A serine in a helix of thiamine-phosphate synthase from Clostridium beijerinckii hydrogen-bonds to a loop of the starting minibinder. Around it, this target offers glycine-containing loops and both acidic and basic side chains.

Target sequence: MKPKIDYSIYLVTDRDLMSTETLEEAVEKAIIGGCTLIQLREKDCSSLDFYNTAVRVKEITDKHNIPLIINDRVDIALAVDAAGVHVGQSDIPAAIVRKVIGNDKILGVSTGSVNEALEAEKNGADYLGVGAMYSTGTKKDADSTSMNELRKIRENVSIPIVVIGGINKDRVKDFKGIGIDGLAIVSAIIAKEDITTAAKELKNEFIKI

Starting binder sequence: SSDSDIDINRELSAEELLEMLKKGNKKQFRRYLARQYDYDDLDDAEFRSMSNEEKMEIYEELQ

Predicted starting complex, target first:
Amino acid sequence: MKPKIDYSIYLVTDRDLMSTETLEEAVEKAIIGGCTLIQLREKDCSSLDFYNTAVRVKEITDKHNIPLIINDRVDIALAVDAAGVHVGQSDIPAAIVRKVIGNDKILGVSTGSVNEALEAEKNGADYLGVGAMYSTGTKKDADSTSMNELRKIRENVSIPIVVIGGINKDRVKDFKGIGIDGLAIVSAIIAKEDITTAAKELKNEFIKI
Amino acid sequence: SSDSDIDINRELSAEELLEMLKKGNKKQFRRYLARQYDYDDLDDAEFRSMSNEEKMEIYEELQ
């Protein structure tokens, strides 16, 4: 049976940005601040390093009764008995991931358009990550998702939506009335010197919308 | 490594940031943008491929 998920304040980790000495320290501070869901996202590491990190992070999330989602690595998610996995558009197709993880694990899918959202829902996604909502750059902004596209996605799918990409406390109000289910946060929590306070502030803003 | 020379917890000048990039401290530059301006680089490959000038344009846009 799938766990019931509170998507409200969803930390997505980045080891290179963390303000703490260890990732598990950052995760625990974020949970204490009010994060309701954790995604472990690792880059440029061996499968063994990712596995060992997932074990340590899961000890923290289990201690606090917070679900853990593993980014990309379906095998690691199963090996540590994570609550689920999150995949993007360049990963194994969602329908195949669903078959591999079974019906009792959470499947999240990154989407940036109505067509991607409809396909993900059809293929067994439990929630969508929609973004990047706020992109920065002097080049073409090809991977950003407009507020209008987000509204269309909400209107066309029934599953939970979290927004991601440049989300901070000052921007949470932009989502009022859209019916998003949560905020997926990277730098605005994990890179802050006071991670616990950063998470609290985002939660305070989220309950207003 | 040379990444310990500059304290990214304080506000840095554009000159200091450019010097950081010239020394090859690209991870520290990314950490600064994330720390000070909530910058999310969800496409790491794109950020890594940027020139120092393109990275400084990101900083300038965040001002």

Every complex here is a computed model, and every outcome is predicted rather than measured. Each trial makes swaps in the working design, the best binder so far.

## Trial 1: Positions 41 and 45

Neither Asp41 nor Ala45 steadily touches the target, so what does Asp41Gln/Ala45Ser do?

The pair is predicted to be neutral and is not kept. Gln41 hydrogen-bonds to the backbone of target Tyr134, but binder Asp40 loses its bonds to target Ser187, perhaps cancelling the gain.

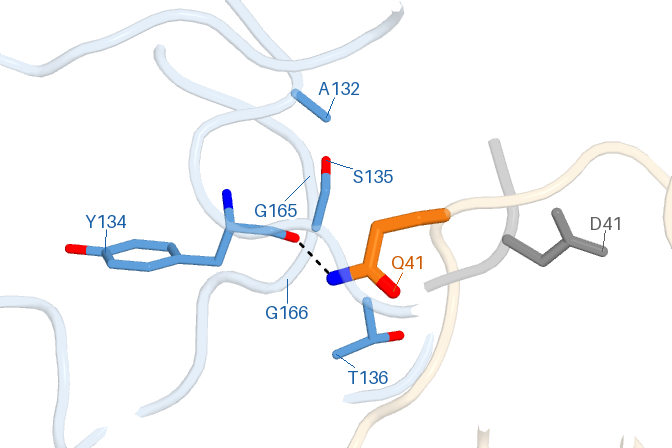
Asp41Gln, old side chain gray and new orange, with target residues including Tyr134 and Ser135 in blue. Each close-up shows one of several predicted models, with close polar atoms joined by dashes; some don't hold up in repeat predictions, and the text doesn't count them.

## Trial 2: Positions 35, 41 and 45

Arg35 makes a backbone hydrogen bond with target Lys192. What happens when it joins the previous pair in Arg35Tyr/Asp41Gln/Ala45Ser?

The variant underperforms in silico. Tyr35 keeps that bond and rests against Lys192, while Gln41 shifts toward target Thr136. Comparison with trial 1 implicates tyrosine in this setting, though its own contacts do not explain why.

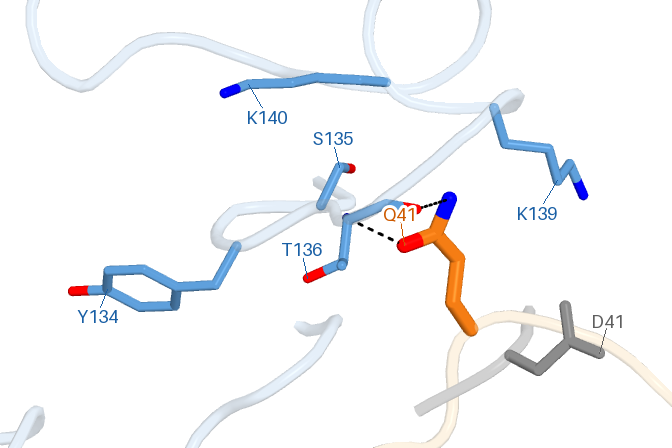
Asp41Gln with target Ser135, Thr136 and Lys139.

## Trial 3: Positions 9 and 31

Asn9 grazes target Glu193, and Arg31 contacts target Asp16 and Leu17. How does Asn9Thr/Arg31Lys fare?

Affinity is expected to stay about the same, and the starting design remains. Lys31 still lies against Leu17 and bonds to the backbone of target Met18, suggesting that another long, positive side chain can serve here.

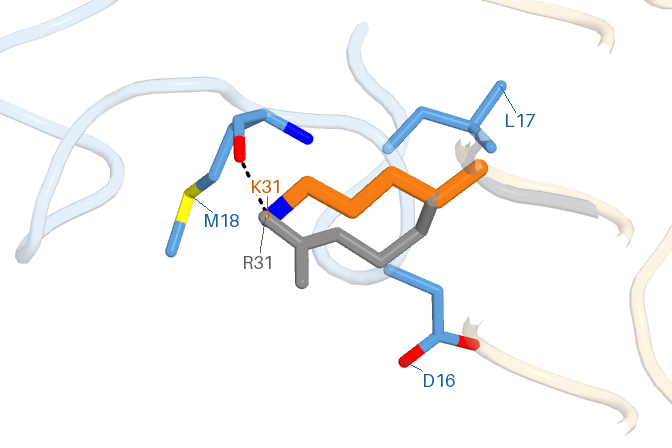
Arg31Lys with target Asp16, Leu17 and Met18.

## Trial 4: Positions 9 and 35

What follows from Asn9Thr/Arg35Tyr, which replaces the residues beside target Glu193 and Lys192?

The modelled interaction gets much weaker. The binder cannot be placed reliably, leaving no contacts to explain the loss.

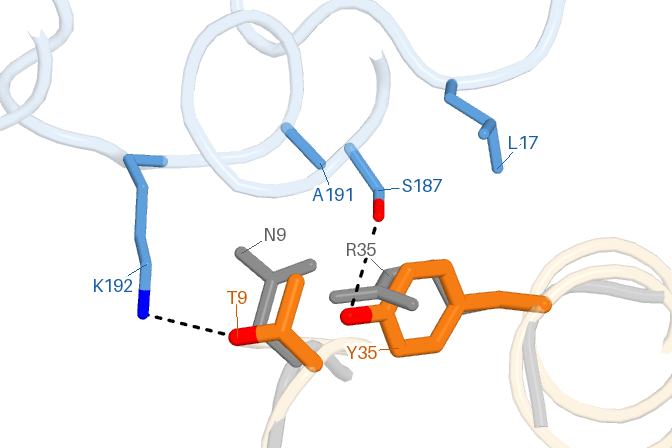
Asn9Thr/Arg35Tyr near target Ala191 and Lys192, with the old binder overlaid on the new pose.

## Trial 5: Positions 31 and 62

Arg31 bonds to the backbone of target Asp16, and Leu62 leans on target Thr136. What does Arg31Leu/Leu62Tyr bring?

It is predicted to weaken binding. Tyr62 still meets Thr136, while Leu31 touches only target Leu17. Leucine's side chain cannot hydrogen-bond, a plausible cost, although neither swap is tested alone.

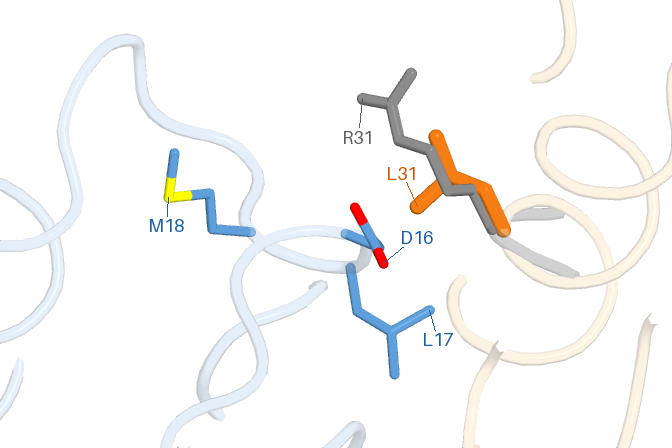
Arg31Leu with target Asp16, Leu17 and Met18.

## Trial 6: Positions 35 and 48

Arg35 adjoins target Lys192, and Arg48 forms a salt bridge with target Asp44. How does Arg35Met/Arg48Tyr compare?

It is expected to reduce affinity. Met35 adds contact with target Ala191, and Tyr48 hydrogen-bonds to target Asp16, but these may not repay the lost salt bridge.

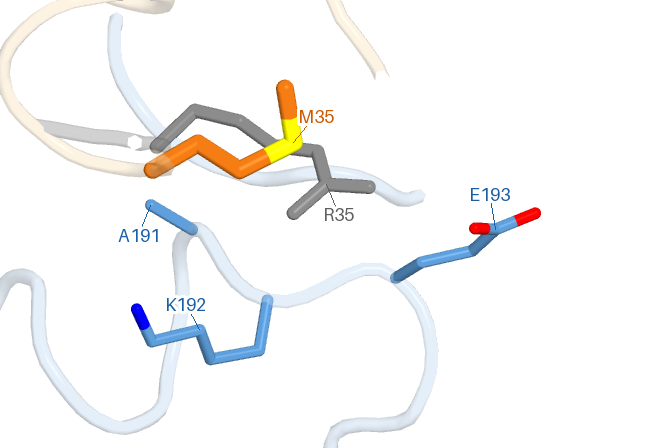
Arg35Met with target Ala191, Lys192 and Glu193.

## Trial 7: Positions 41, 44 and 45

Binder Asp44 pairs with target Lys43, whereas Asp41 and Ala45 lack steady partners. What comes of Asp41Gln/Asp44Ser/Ala45Ser?

The combination is predicted to be deleterious. Ser44 hydrogen-bonds to target Asp44, the salt bridge disappears, and Gln41 finds no stable contact. Set against trial 1, this suggests that serine is costly where the aspartate it replaces has a positive partner.

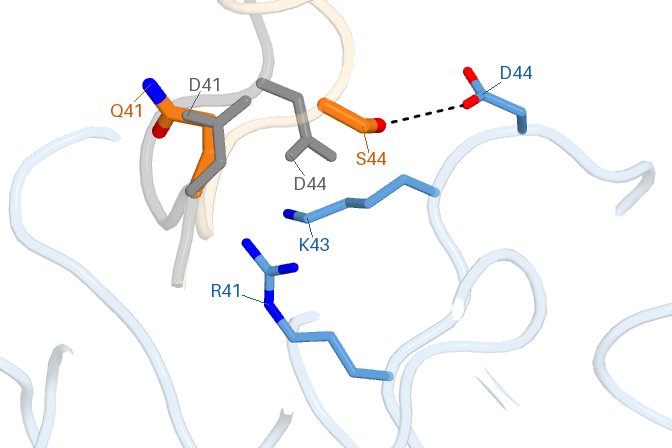
Asp41Gln/Asp44Ser with target Arg41, Lys43 and Asp44.

## Trial 8: Positions 41, 45 and 50

Like Asp41 and Ala45, the loop residue Met50 has no lasting target contact. What does Asp41Gln/Ala45Ser/Met50Leu do?

It outperforms in silico and becomes the working design. Leu50 settles against target Lys140, and Gln41 bonds to the backbone of target Tyr134. Only Met50Leu separates this from trial 1, so leucine makes the difference here, possibly by covering lysine's hydrocarbon stem.

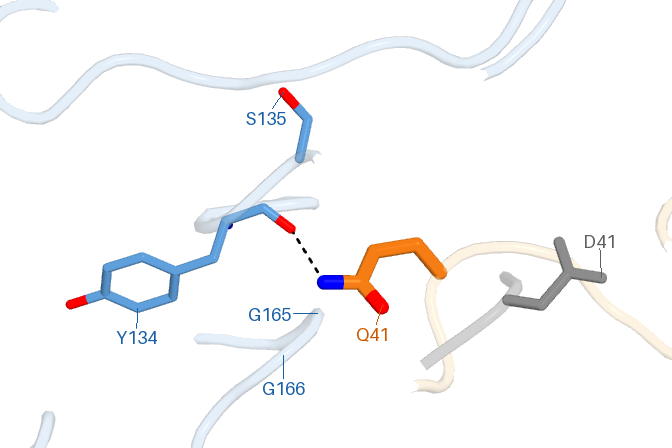
Asp41Gln with target Tyr134, Ser135, Gly165 and Gly166.

## Trial 9: Positions 36 and 44

Binder Asp44 now sits near the like charges of target Asp16 and Asp44, while Gln36 has no steady partner. How does Gln36His/Asp44Ser fare?

It is predicted to strengthen binding, and both swaps are carried forward. Ser44 hydrogen-bonds to target Asp44. Unlike in trial 7, serine probably relieves repulsion without sacrificing a salt bridge. His36 makes no steady contact but could contribute indirectly.

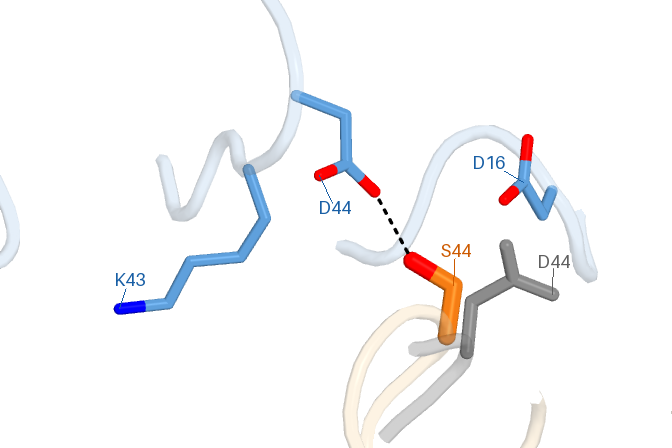
Asp44Ser with target Asp16, Lys43 and Asp44.

## Trial 10: Positions 38 and 39

In the binder's central loop, Asp38 engages target Asn168, Ser187, Ala188 and Lys192, while Tyr39 meets target Thr136 and Asp141. What happens with Asp38His/Tyr39Ser?

The variant underperforms badly in silico, with no dependable pose. Losing both the charge pairing with Lys192 and the aromatic ring may unseat the loop.

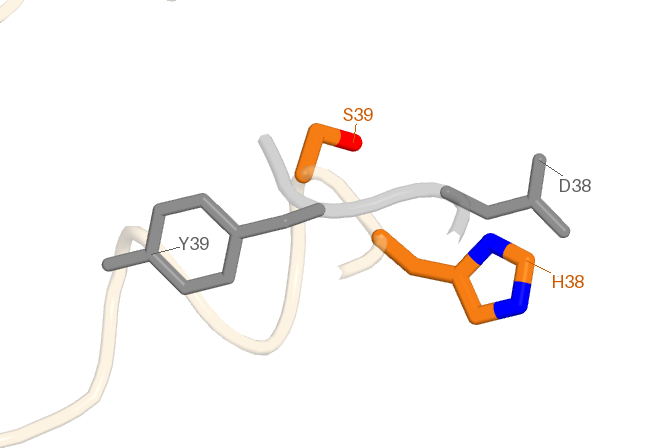
Asp38His/Tyr39Ser, with the old binder overlaid on the new pose.

## Trial 11: Positions 27, 30 and 38

Lys27, Arg30 and Asp38 form salt bridges with target Asp16, Asp14 and Lys192, respectively. What is the effect of Lys27Asn/Arg30Phe/Asp38Asn?

It is expected to reduce affinity sharply. All the new residues touch the target, and Asn38 even hydrogen-bonds to Lys192, but those salt bridges are gone. Charge pairing probably matters, though no single swap can be blamed.

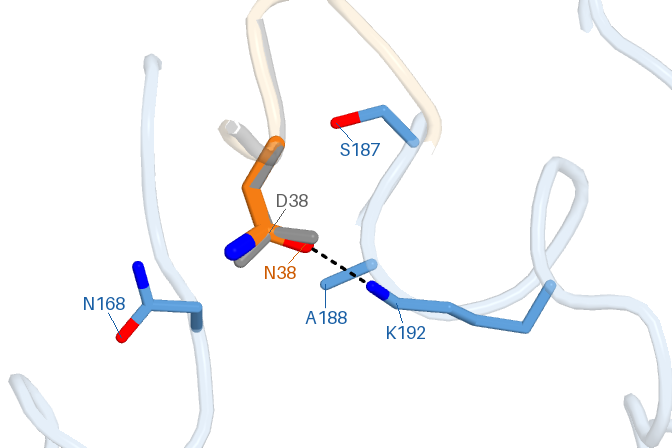
Asp38Asn with target Asn168, Ser187, Ala188 and Lys192.

## Trial 12: Positions 9, 40 and 44

Asp40 bonds to target Gly166 and Ser187, Ser44 bonds to target Asp44, and Asn9 lacks a steady partner. What does Asn9Arg/Asp40Trp/Ser44Trp yield?

The modelled interaction gets far weaker, despite Arg9 pairing with target Glu193. Trp40 reaches target Asp14, Leu17, Ile164 and Val186, while Trp44 makes only glancing contact. A small carboxylate suits backbone amides and a serine hydroxyl, and tryptophan's bulk likely cannot replace those bonds.

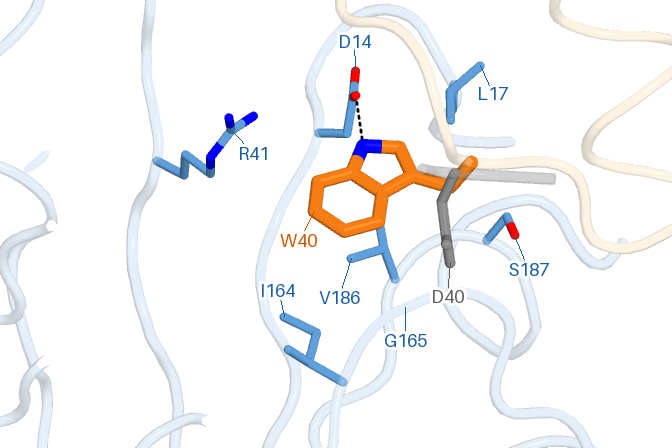
Asp40Trp with target Asp14, Leu17, Ile164 and Val186.

## Trial 13: Positions 38 and 58

Asp38 pairs with target Lys192, and Ile58, in the binder's last helix, rests on target Thr136 and Thr138. How does Asp38His/Ile58His perform?

It is predicted to be strongly deleterious, and no trustworthy complex emerges. Removing Asp38 is again a plausible cause, but the swap at 58 may share responsibility.

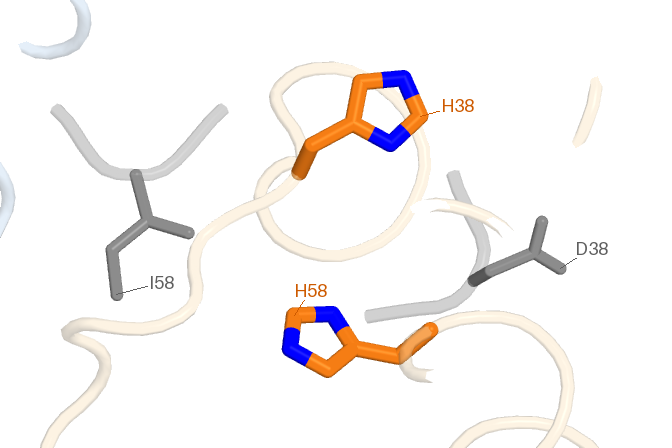
Asp38His/Ile58His, with the old binder superposed on the new pose.

## Trial 14: Positions 31 and 44

Arg31 contacts target Asp16 and Leu17, and Ser44 bonds to target Asp44. What follows from Arg31Tyr/Ser44Tyr?

The pair is predicted to weaken binding greatly. The binder's placement is uncertain, so crowding by the rings is only a guess.

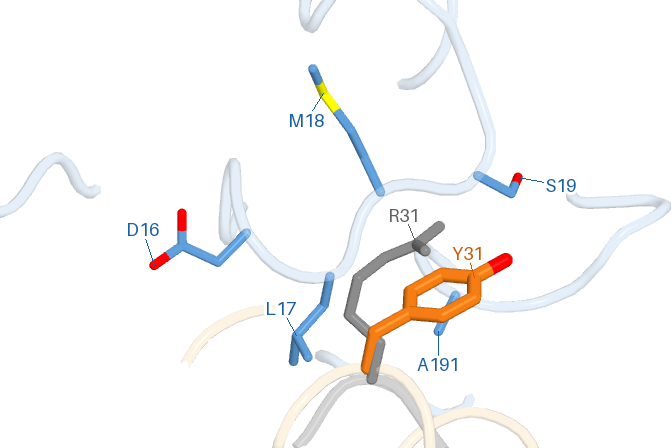
Arg31Tyr with target Asp16, Leu17 and Met18.

## Trial 15: Positions 43 and 61

Asp43 forms a salt bridge with target Arg41, and Glu61 lies against target Thr136. What does Asp43Gln/Glu61His do?

It underperforms by a wide margin in silico. With no reliable pose to inspect, losing an acid beside the target's basic residues is a tentative explanation.

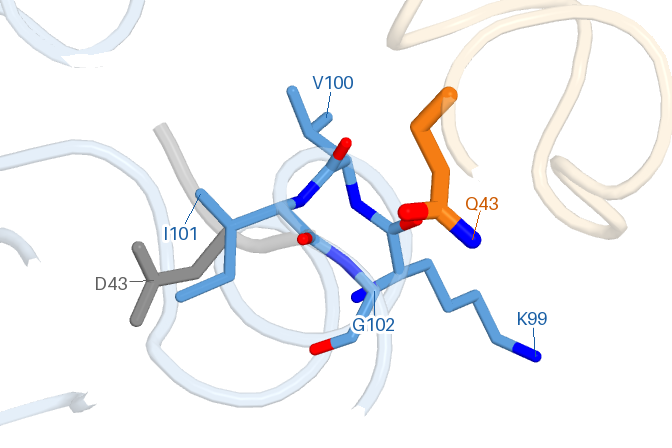
Asp43Gln near target Lys99 through Gly102, with the old binder overlaid on the new pose.

## Trial 16: Positions 9 and 35

Asn9 now has no steady contact, and Arg35 hydrogen-bonds with target Ala191 and Lys192. How does Asn9Thr/Arg35Tyr fare on this working design?

It is expected to enhance affinity, and both swaps are kept. Thr9 brushes target Glu193, Tyr35 retains the backbone bond to Lys192, and binder Asp43 gains a salt bridge with target Lys43. The swapped residues' contacts hardly explain the reversal from trial 4, so the effect apparently depends on the swaps adopted since.

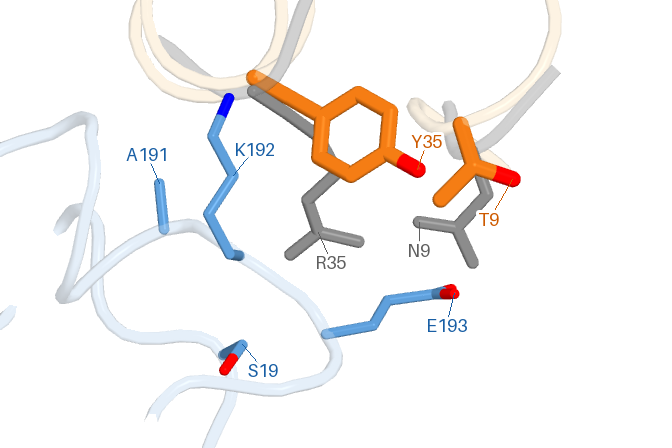
Asn9Thr/Arg35Tyr with target Ala191, Lys192 and Glu193.

## Trial 17: Positions 39 and 54

Tyr39 hydrogen-bonds to target Asp141, and Glu54 pairs with target Lys140. What comes of Tyr39Leu/Glu54Ile?

The modelled interaction gets much weaker, and the binder has no well-defined placement. Hydrocarbon side chains can supply neither polar interaction, which may account for the loss.

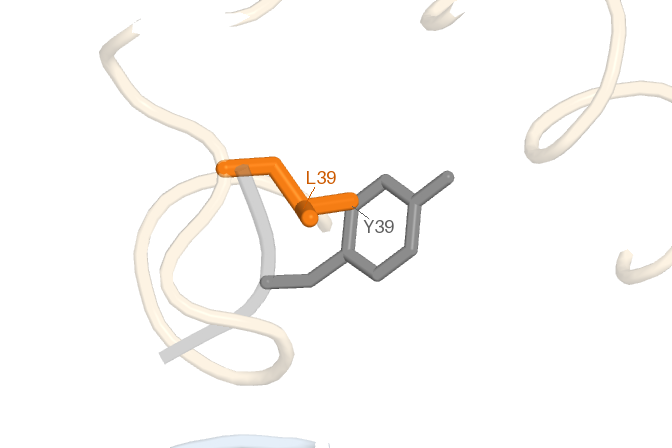
Tyr39Leu, with the old binder superposed on the new pose.

## Trial 18: Positions 43 and 50

Asp43 pairs with target Lys43, and Leu50 rests on target Lys140. What is the effect of Asp43Thr/Leu50Glu?

It is predicted to be deleterious. Thr43 touches Lys43 without a salt bridge, and Glu50 leaves Lys140 to pair with target Lys139. The new pairing seemingly cannot offset what is lost.

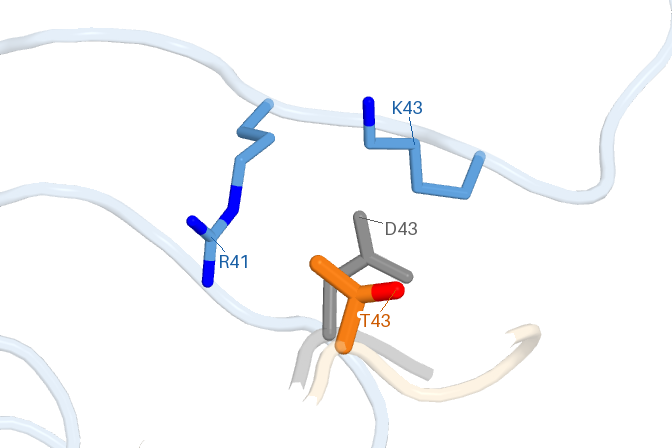
Asp43Thr with target Arg41 and Lys43.

## What the target wants

The best design comes from trial 16. It carries Asn9Thr/Arg35Tyr/Gln36His/Asp41Gln/Asp44Ser/Ala45Ser/Met50Leu, has a confidently modelled interface, and far outperforms the start in silico.

Final binder sequence: SSDSDIDITRELSAEELLEMLKKGNKKQFRRYLAYHYDYDQLDSSEFRSLSNEEKMEIYEELQ

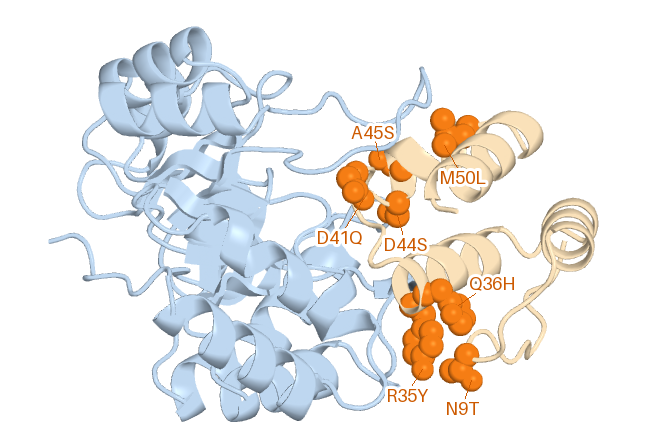
The final complex, target pale blue and binder pale orange, with side chains that differ from the start as orange spheres.

The predictions favor an acidic central loop on the binder: Asp38 for target Asn168 and Lys192, Asp40 for target Gly166 and Ser187, and Asp43 for target Lys43. Between them, Tyr39 and Gln41 supply hydrogen bonds to target Asp141 and Tyr134.

They also favor long, positive side chains at binder positions 27, 30, 31 and 48, facing target Asp14, Asp16 and Asp44. Nonpolar Leu50 and acidic Glu54 together suit target Lys140, while the binder's last helix rests on target Thr136 and Thr138. A small, neutral residue appears to suit binder position 44 when it faces acids.

The models disfavor variants that strip these salt bridges or put bulky rings at binder positions 40 and 44, although that evidence comes mostly from combined swaps. Swaps at 9 and 35, like serine at 44, need judging within the sequence that will carry them.